# Mutants of a nanobody designed against a DUF1440 protein

The target was a DUF1440 domain-containing protein from the Terrabacteria group. Its binding site spanned several helices and adjoining loops, mixing aromatic and other nonpolar side chains with charged ones, many of them acidic.

Target sequence: MGSTTPLGAVVRGLVAGAVGTLAMDALLYARYRHGGGQENWRRWEFSGDVHGWDDAPAPAQVGRRLVEGVFQRKLPDSRARLVNNITHWAYGIVAGASYGLLAGSTSKPRVSFGPLFGAGVWATGYVVLPPAGLYKQIWKYDRVTLAKDLSAHLLYGTTTAAAFAALARR

Starting nanobody (VHH) sequence: EVQLVESGGGLVQPGGSLTLSCAASGFNFDDYNMAWYRQAPGKKRELVAGVFTSGSTRYMDSVKGRFTISRDNAKNSVYLQMNSLRAEDTAVYYCAAFHSQLRYAAYWGQGTLVTVSS

Backbone model:
């Protein structure tokens, strides 16, 4: 057992998850620009393409359900962009905390856990979101969509694991 | 193989009308938000209009009221009806598809030229 406490593992996991989310978004932004996208990084990162709930992706819809369920009020379309951005980052950071607890319970956190973690995060979306009506069943998506989504999550998981290992070494 | 094939471009007089079509193949069209972009010489490519998987639409300010985007999921096609055309609308028009979960355009067409000139 190293010197890492459960709270220390959670904190390192949160930071690692933020680093992983940045890496994932860098890949996604590179793909965006390669495909002809014209928004600068700041507008893209802050969900400049989300205009309302009708065109909002799954993070916005999950966040909407959580906020409306907790506070018992309807959110206007103008909040969809903010909710999407907050939910996206919160999910990546919180998933990193989960990684930190699991990896921190070992004496030697390994970067090789990263791809498995990333694949797990990817798979969880296709298990949890279809019953909620937010995703279709995994077999209804084309192979290219699934592969691109998986590769982004593998980068997230690997980067999160590498960042956690670096933080644990200190 | 994924293809987005634009058609309907051409030369038109100011005030005229033109309908652009984009036929999609090789991917699950229903999962993709569809859009028209345009690029005038020496300018950056800009979003003209979008139609989302929900059926909602968005337009750039300068084309609101003149352009109408629509999609036909049964035909895997998206259309741009352009009315009251102006010289400033001259550009190569590109069809684009972007997945509702992915934050980038996944596929682009080759473009169709629209020239608005006397």
């Amino acid at each position: 057992m190293g010197s890492t406490t459960p709270l220390g593992a959670v904190v390192r996991g949160l930071v690692a998850g933020a680093v992983g989310t940045l890496a994932m978004d860098a890949l996604l932004y590179a793909r965006y620009r390669h495909g002809g996208g014209q928004e600068n990084w700041r507008r893209w990162e802050f969900s400049g393409d989300v205009h309302g709930w009708d065109d909002a992706p799954a993070p916005a819809q999950v966040g909407r359900r959580l906020v409306e369920g907790v506070f018992q009020r309807k959110l206007p379309d103008s909040r969809a962009r903010l909710v999407n951005n907050i939910t996206h980052w919160a999910y990546g950071i919180v998933a990193g905390a989960s990684y930190g607890l699991l990896a921190g319970s070992t004496s030697k956190p390994r970067v090789s856990f990263g791809p498995l973690f990333g694949a797990g995060v990817w798979a969880t979306g296709y298990v949890v979101l279809p019953p909620a009506g937010l995703y279709k069943q995994i077999w209804k998506y084309d192979r290219v969509t699934l592969a691109k989504d998986l590769s982004a999550h593998l980068l997230y998981g690997t980067t999160t694991a590498a960042a956690f290992a670096a933080l644990a070494r200190r | 193989e994924v293809q987005l094939v634009e058609s309907g471009g051409g030369l038109v007089q100011p005030g005229g009308s033109l309908t652009l079509s984009c036929a999609a193949s090789g991917f699950n069209f229903d999962d993709y938000n569809m859009a028209w972009y345009r690029q005038a010489p020496g300018k950056k490519r800009e979003l003209v209009a979008g139609v989302f998987t929900s059926g909602s639409t968005r337009y750039m300010d300068s084309v609101k009221g003149r352009f109408t985007i629509s999609r036909d999921n049964a035909k895997n096609s998206v259309y741009l009806q352009m009315n009251s055309l102006r010289a400033e609308d001259t550009a190569v028009y590109y069809c684009a598809a972007f997945h509702s979960q992915l934050r980038y355009a996944a596929y682009w067409g080759q473009g169709t030229l629209v020239t608005v000139s006397s």

Nothing was tested at the bench; all structures and effects on binding were computed. Residues are numbered sequentially along each chain, not by an antibody scheme.

In the starting model, D31 in the binder's CDR1 paired with target K136, and CDR2 lay along the target loop carrying H51, D54 and D55. CDR3 reached across target L28, W44, E45, Y135 and Y141, while framework W108 rested on target G35 and G36. Each mutant was made from and compared with the current lead, initially this design.

1. R58K altered a CDR2 arginine that lay against target H51 and hydrogen-bonded to its backbone. Incorporating it was predicted to leave affinity about the same, and it was not kept. Lysine still touched H51, but the hydrogen bond disappeared, as did that between binder S56 and target D54, suggesting that neither contributed much.

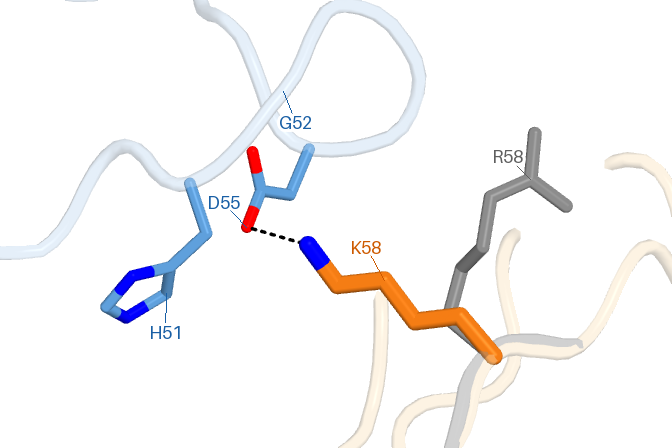
R58K near target H51, G52 and D55, with the old binder laid onto the new pose, the old side chain in gray, the new in orange and target residues in blue. Here and below, any dashes link polar atoms that lie close in one sampled model; the discussion ignores those that don't recur across predictions.

2. S100P replaced a CDR3 serine that only grazed target P57. Predicted binding held, and the current lead stood. Proline made light contact with target A56, P57 and A58; binder L102 settled against target T145, and binder S56 lost its bond to target D54. The loop apparently accommodated the more rigid residue without profiting from it.

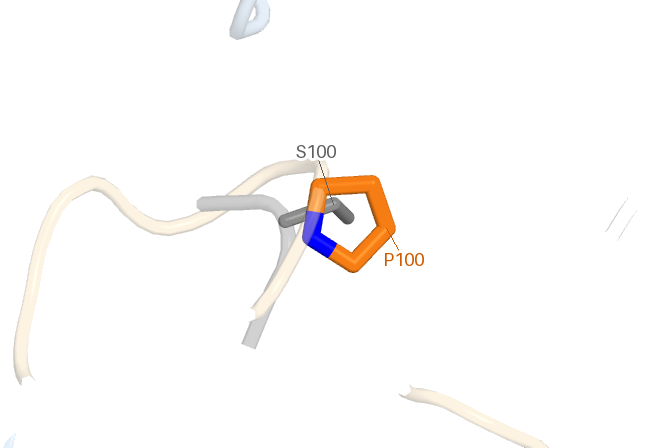
S100P, with no target residue close enough to be drawn.

3. D31R and F52Q changed the CDR1 aspartate that formed a salt bridge with target K136 and the CDR2 phenylalanine that rested on target D55. Together they were predicted to disfavor complex formation strongly, and both were discarded. The mutant could not be placed reliably on the target, so its contacts were unknown. Putting a positive charge beside K136 and removing an aromatic surface were both plausible causes, but their effects could not be separated.

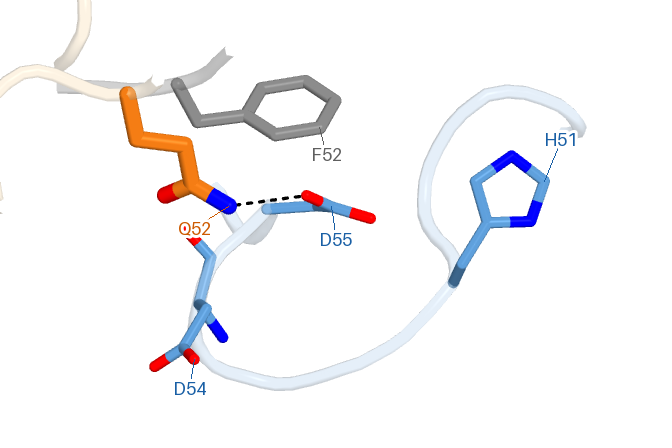
F52Q with target H51, D54 and D55.

4. N28T and Q101R replaced a CDR1 asparagine at the fringe of target K136, K140 and D142 and a CDR3 glutamine lying against target Y135. Carrying both, the nanobody was expected to bind much like the current lead, which was retained. T28 remained peripheral. R101 contacted target L134 and Y135, hydrogen-bonded to the L134 backbone, and formed a main-chain bond with target A58. Binder R58 lost its bond to the target H51 backbone. The added contacts brought no evident net gain.

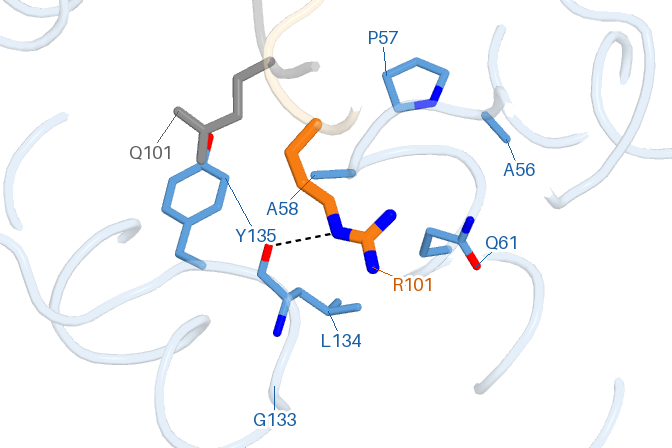
Q101R with target residues including A58, L134 and Y135.

5. Y32F removed the hydroxyl from a CDR1 tyrosine that brushed target T145. Compared with the current lead, it was predicted to preserve affinity, and it was not adopted. F32 had no persistent target contact, consistent with a marginal position. Elsewhere, binder L102 met target T145, and binder R103 lost its salt bridge to target D25.

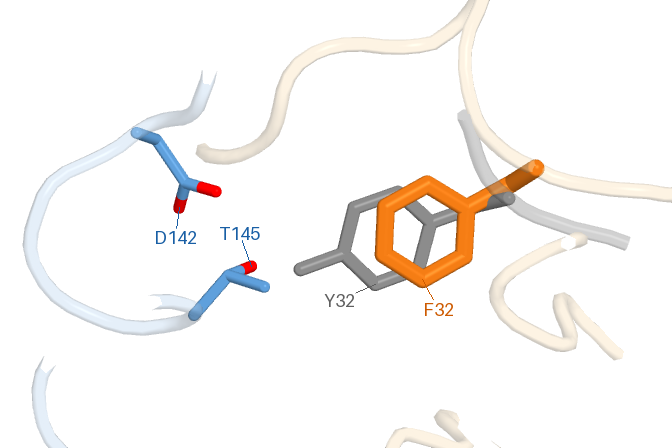
Binder mutation Y32F with target D142 and T145.

6. S56K replaced the CDR2 serine that hydrogen-bonded to target D54. In the model it seemed not to matter for binding, so serine stayed. Lysine only skimmed D54 and formed no salt bridge. Exposed polar groups compete with water, which may explain why losing the serine's bond cost so little.

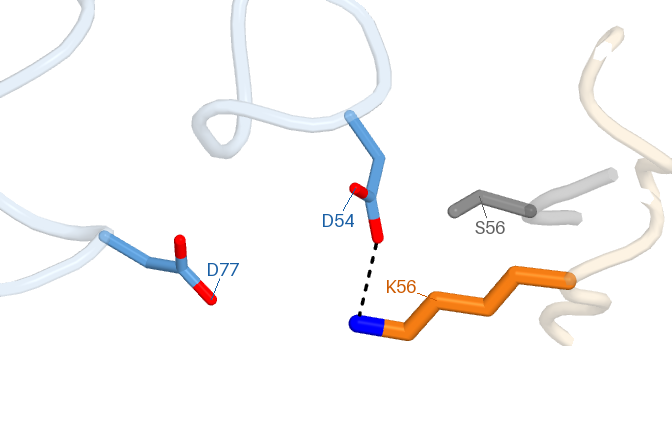
S56K with target D54 and D77.

7. N28T and Q101V changed the asparagine bordering target K136, K140 and D142 and the glutamine against target Y135. Incorporating them was not predicted to alter affinity appreciably, and neither was kept. T28 lightly touched target D142, while V101 nestled against target Y135 and Y141. In this background, glutamine, arginine and valine all seemed able to offer Y135 an adequate surface.

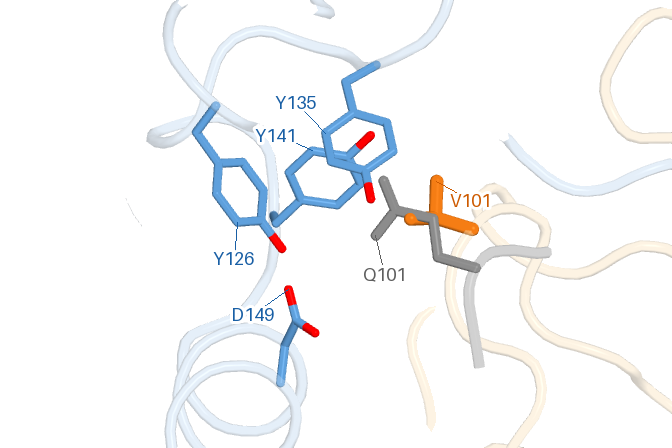
Q101V with target Y126, Y135, Y141 and D149.

8. F52L and Y107M removed the CDR2 ring on target D55 and a CDR3 tyrosine that scarcely reached target V144. Computed binding held steady, leaving the current lead in place. L52 maintained the D55 contact, and M107 found no stable partner. Binder R58 lost its backbone bond to target H51, and binder R103 lost both its salt bridge to target D25 and its bond to the target E45 backbone. Leucine probably substituted adequately for the ring, and position 107 had little to lose in this pose.

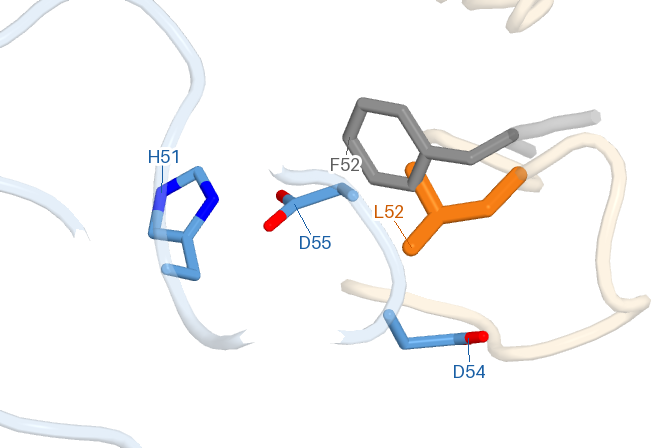
F52L with target H51, D54 and D55.

9. R103P replaced a CDR3 arginine that formed a salt bridge with target D25, lay against target W44 and E45, and hydrogen-bonded to their backbones. The mutation was predicted to favor complex formation strongly, and this mutant became the current lead. P103 sat on a different patch, target P57 and P59. Binder R58 gained a salt bridge to target D54, and binder Q101 reached target L134. Against this, binder S56 and Y104 lost contacts with target D54 and K148, respectively, and binder K44 approached the like-charged target R43. Proline may have stiffened CDR3 in a better-fitting shape, with nonpolar ring contacts that avoided the cost of desolvating arginine.

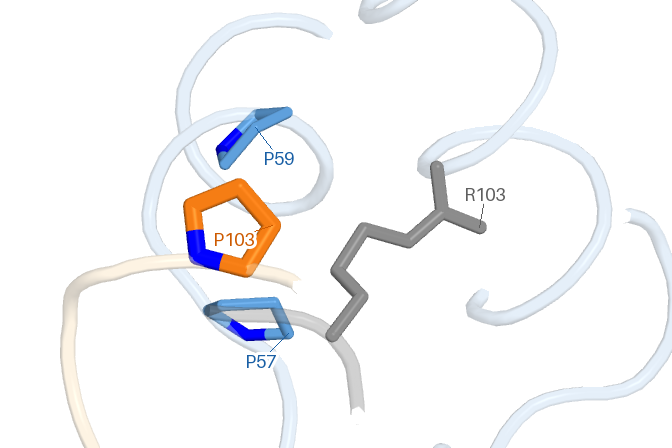
R103P with target P57 and P59, the old binder laid onto the new pose.

10. F52Y and A106D altered the phenylalanine now lying across target D54 and D55 and a CDR3 alanine with no lasting target contact. With both, the nanobody was expected to bind far more weakly than the current lead, and the pair was rejected. Y52 kept the same contacts. D106 pressed against target Y32 but lay close to target D49, and binder R58 lost its salt bridge to D54. Repulsion between D106 and D49 was a likely cause, although this mutant alone could not establish it.

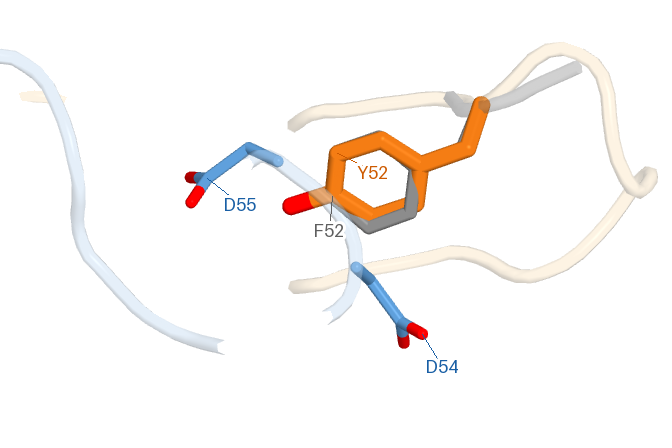
F52Y in the double mutant, with target D54 and D55.

11. Y107M replaced a tyrosine that, in the current lead, hydrogen-bonded to target K148. It was predicted to reduce affinity sharply, and tyrosine was retained. Methionine made no sustained contact with the target. The same mutation had been tolerated alongside F52L in mutant 8, when Y107 lacked this bond, so its cost probably depended on the interface established by R103P.

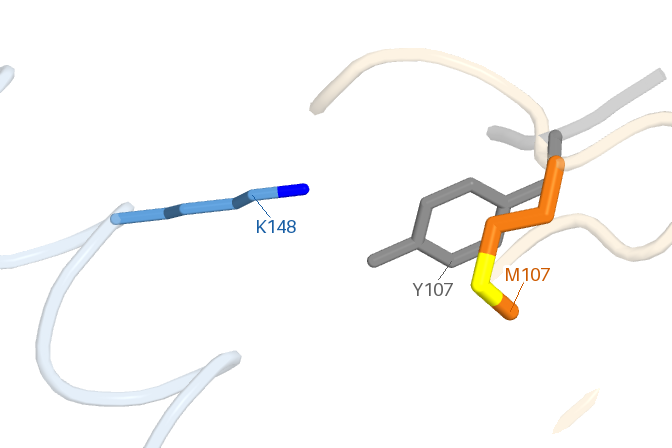
Y107M with target K148.

12. F52W and Q101Y enlarged two interface residues. F52 lay on target D54 and D55; Q101 contacted target L134 and Y135 and hydrogen-bonded to target Y141 and the backbones of A58 and L134. In the model the pair seemed to hurt binding badly, and it was dropped. W52 kept its contacts and added a hydrogen bond to D55. Y101 still touched L134 and Y135 but made none of the glutamine's hydrogen bonds, and binder R58 lost its bridge to D54. The missing bonds may have been responsible, though the bulk of tryptophan could also have contributed.

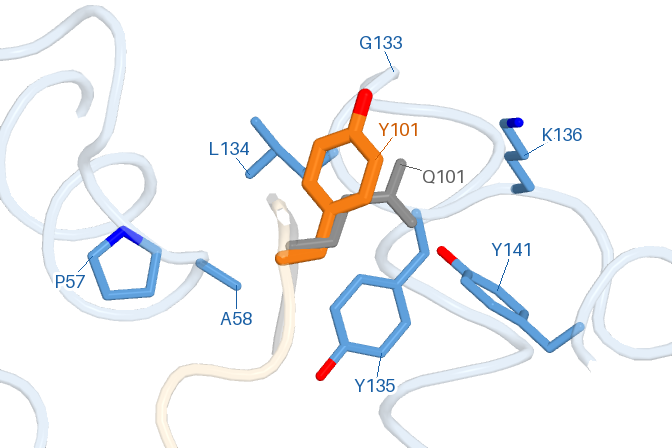
Q101Y with target residues including A58, L134, Y135 and Y141.

13. F52Y, by itself, added a hydroxyl to the ring on target D54 and D55. Incorporating it was predicted to boost affinity, and it joined R103P in the current lead. Y52 covered the same residues, while binder R58 gained a salt bridge to target D77. A more polar ring may have suited this acidic surface and helped position R58. The result also pointed to A106D as the liability in mutant 10.

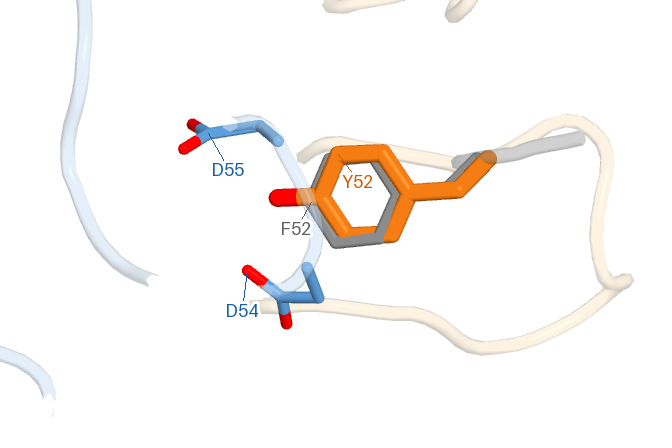
F52Y as a single mutation, with target D54 and D55.

14. Y104R and Y107L replaced two CDR3 tyrosines. Y104 touched target L28 and D149 and hydrogen-bonded to the latter; Y107 hydrogen-bonded to target K148. Predicted binding was essentially unchanged, and both tyrosines stayed. R104 formed salt bridges with target D25 and E45, lay against target L28, W44 and E45, and bonded to the E45 backbone. L107 merely grazed target G35, and binder L102 gained contact with D149. Given mutant 11, arginine's fit to the acidic patch may have offset the loss of Y107, but neither mutation was examined alone.

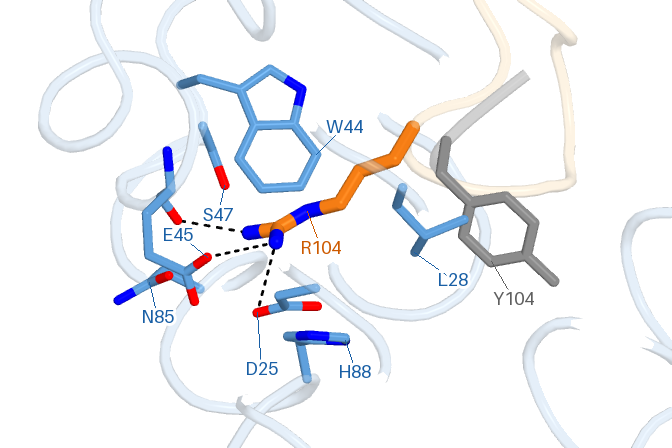
Y104R with target residues including D25, L28, W44 and E45.

15. S100A and A106S changed a CDR3 serine in slight contact with target A56 and P57 and the alanine that lacked a steady partner. Carrying both, the nanobody was predicted to bind more strongly, and it became the current lead. A100 remained at the edge of A56 and P57, and S106 only brushed target Y32 and D49. Binder L102 gained contact with target D149, while binder Y104 met target E45 and bonded to its backbone. Binder Q101 released target L134, and binder W108 no longer rested on target G35. The mutated residues' own contacts did not explain the gain, which may have reflected a repositioned CDR3 and could not be assigned to either mutation.

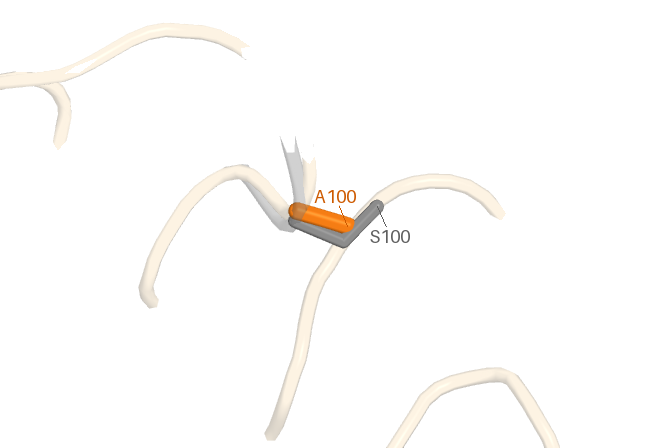
S100A, with no target residue near enough to be shown.

16. N28T, on its own, replaced the CDR1 asparagine that lightly touched target D142. Compared with the current lead, it was predicted to preserve affinity, and it was not carried forward. T28 hydrogen-bonded to D142, while binder R58 lost its salt bridge to target D54. These changes may have cancelled, or both may have been minor.

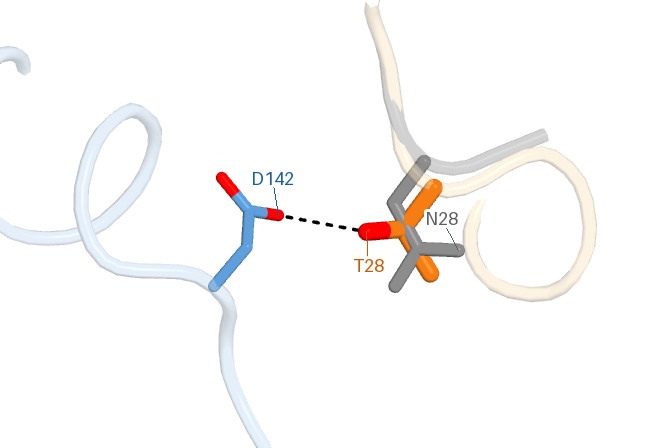
N28T with target D142.

The best design overall was mutant 15, which carried F52Y, S100A, R103P and A106S. It was predicted to bind far better than the starting nanobody, and its interface was modelled with confidence.

Final sequence: EVQLVESGGGLVQPGGSLTLSCAASGFNFDDYNMAWYRQAPGKKRELVAGVYTSGSTRYMDSVKGRFTISRDNAKNSVYLQMNSLRAEDTAVYYCAAFHAQLPYASYWGQGTLVTVSS

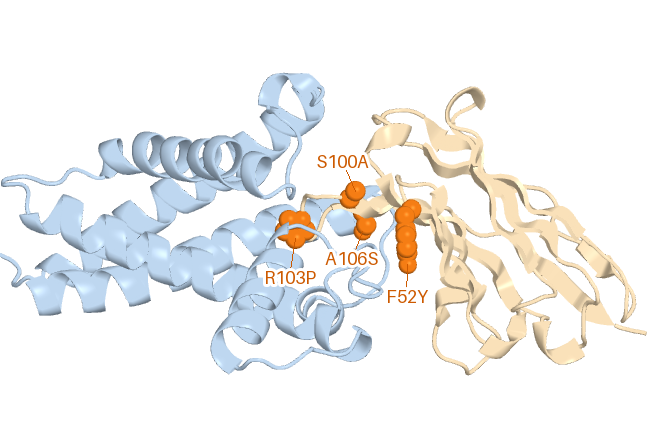
The whole final complex, with the target in pale blue, the binder in pale orange and side chains that differ from the start as orange spheres.

The predictions favored an interface built mainly on CDR3. Proline at binder position 103, against target P57 and P59, gave the largest gain. Around it, the best design placed glutamine at 101 to bond with target A58 and Y141, leucine at 102 against target Y135 and D149, and tyrosine at 107 to bond with target K148. Binder Y104 lay among target L28, W44, E45, G48 and H88, although arginine was tolerated there together with Y107L. Alanine at 100 and serine at 106 were preferred as a pair.

In CDR2, the models favored tyrosine at 52 over target D54 and D55, with binder R58 bridging to target D54 and D77. Supporting contacts joined binder D31 to target K136, binder F98 to target D49, framework Y37 and L47 to target H51, and framework W108 to target G35 through G37. The mutations tried at binder positions 28, 32 and 56 made little predicted difference.

The predictions argued against an acidic residue at binder position 106, near target D49, and against removing Y107 without compensation once P103 was present. They also disfavored the pairs D31R with F52Q and F52W with Q101Y.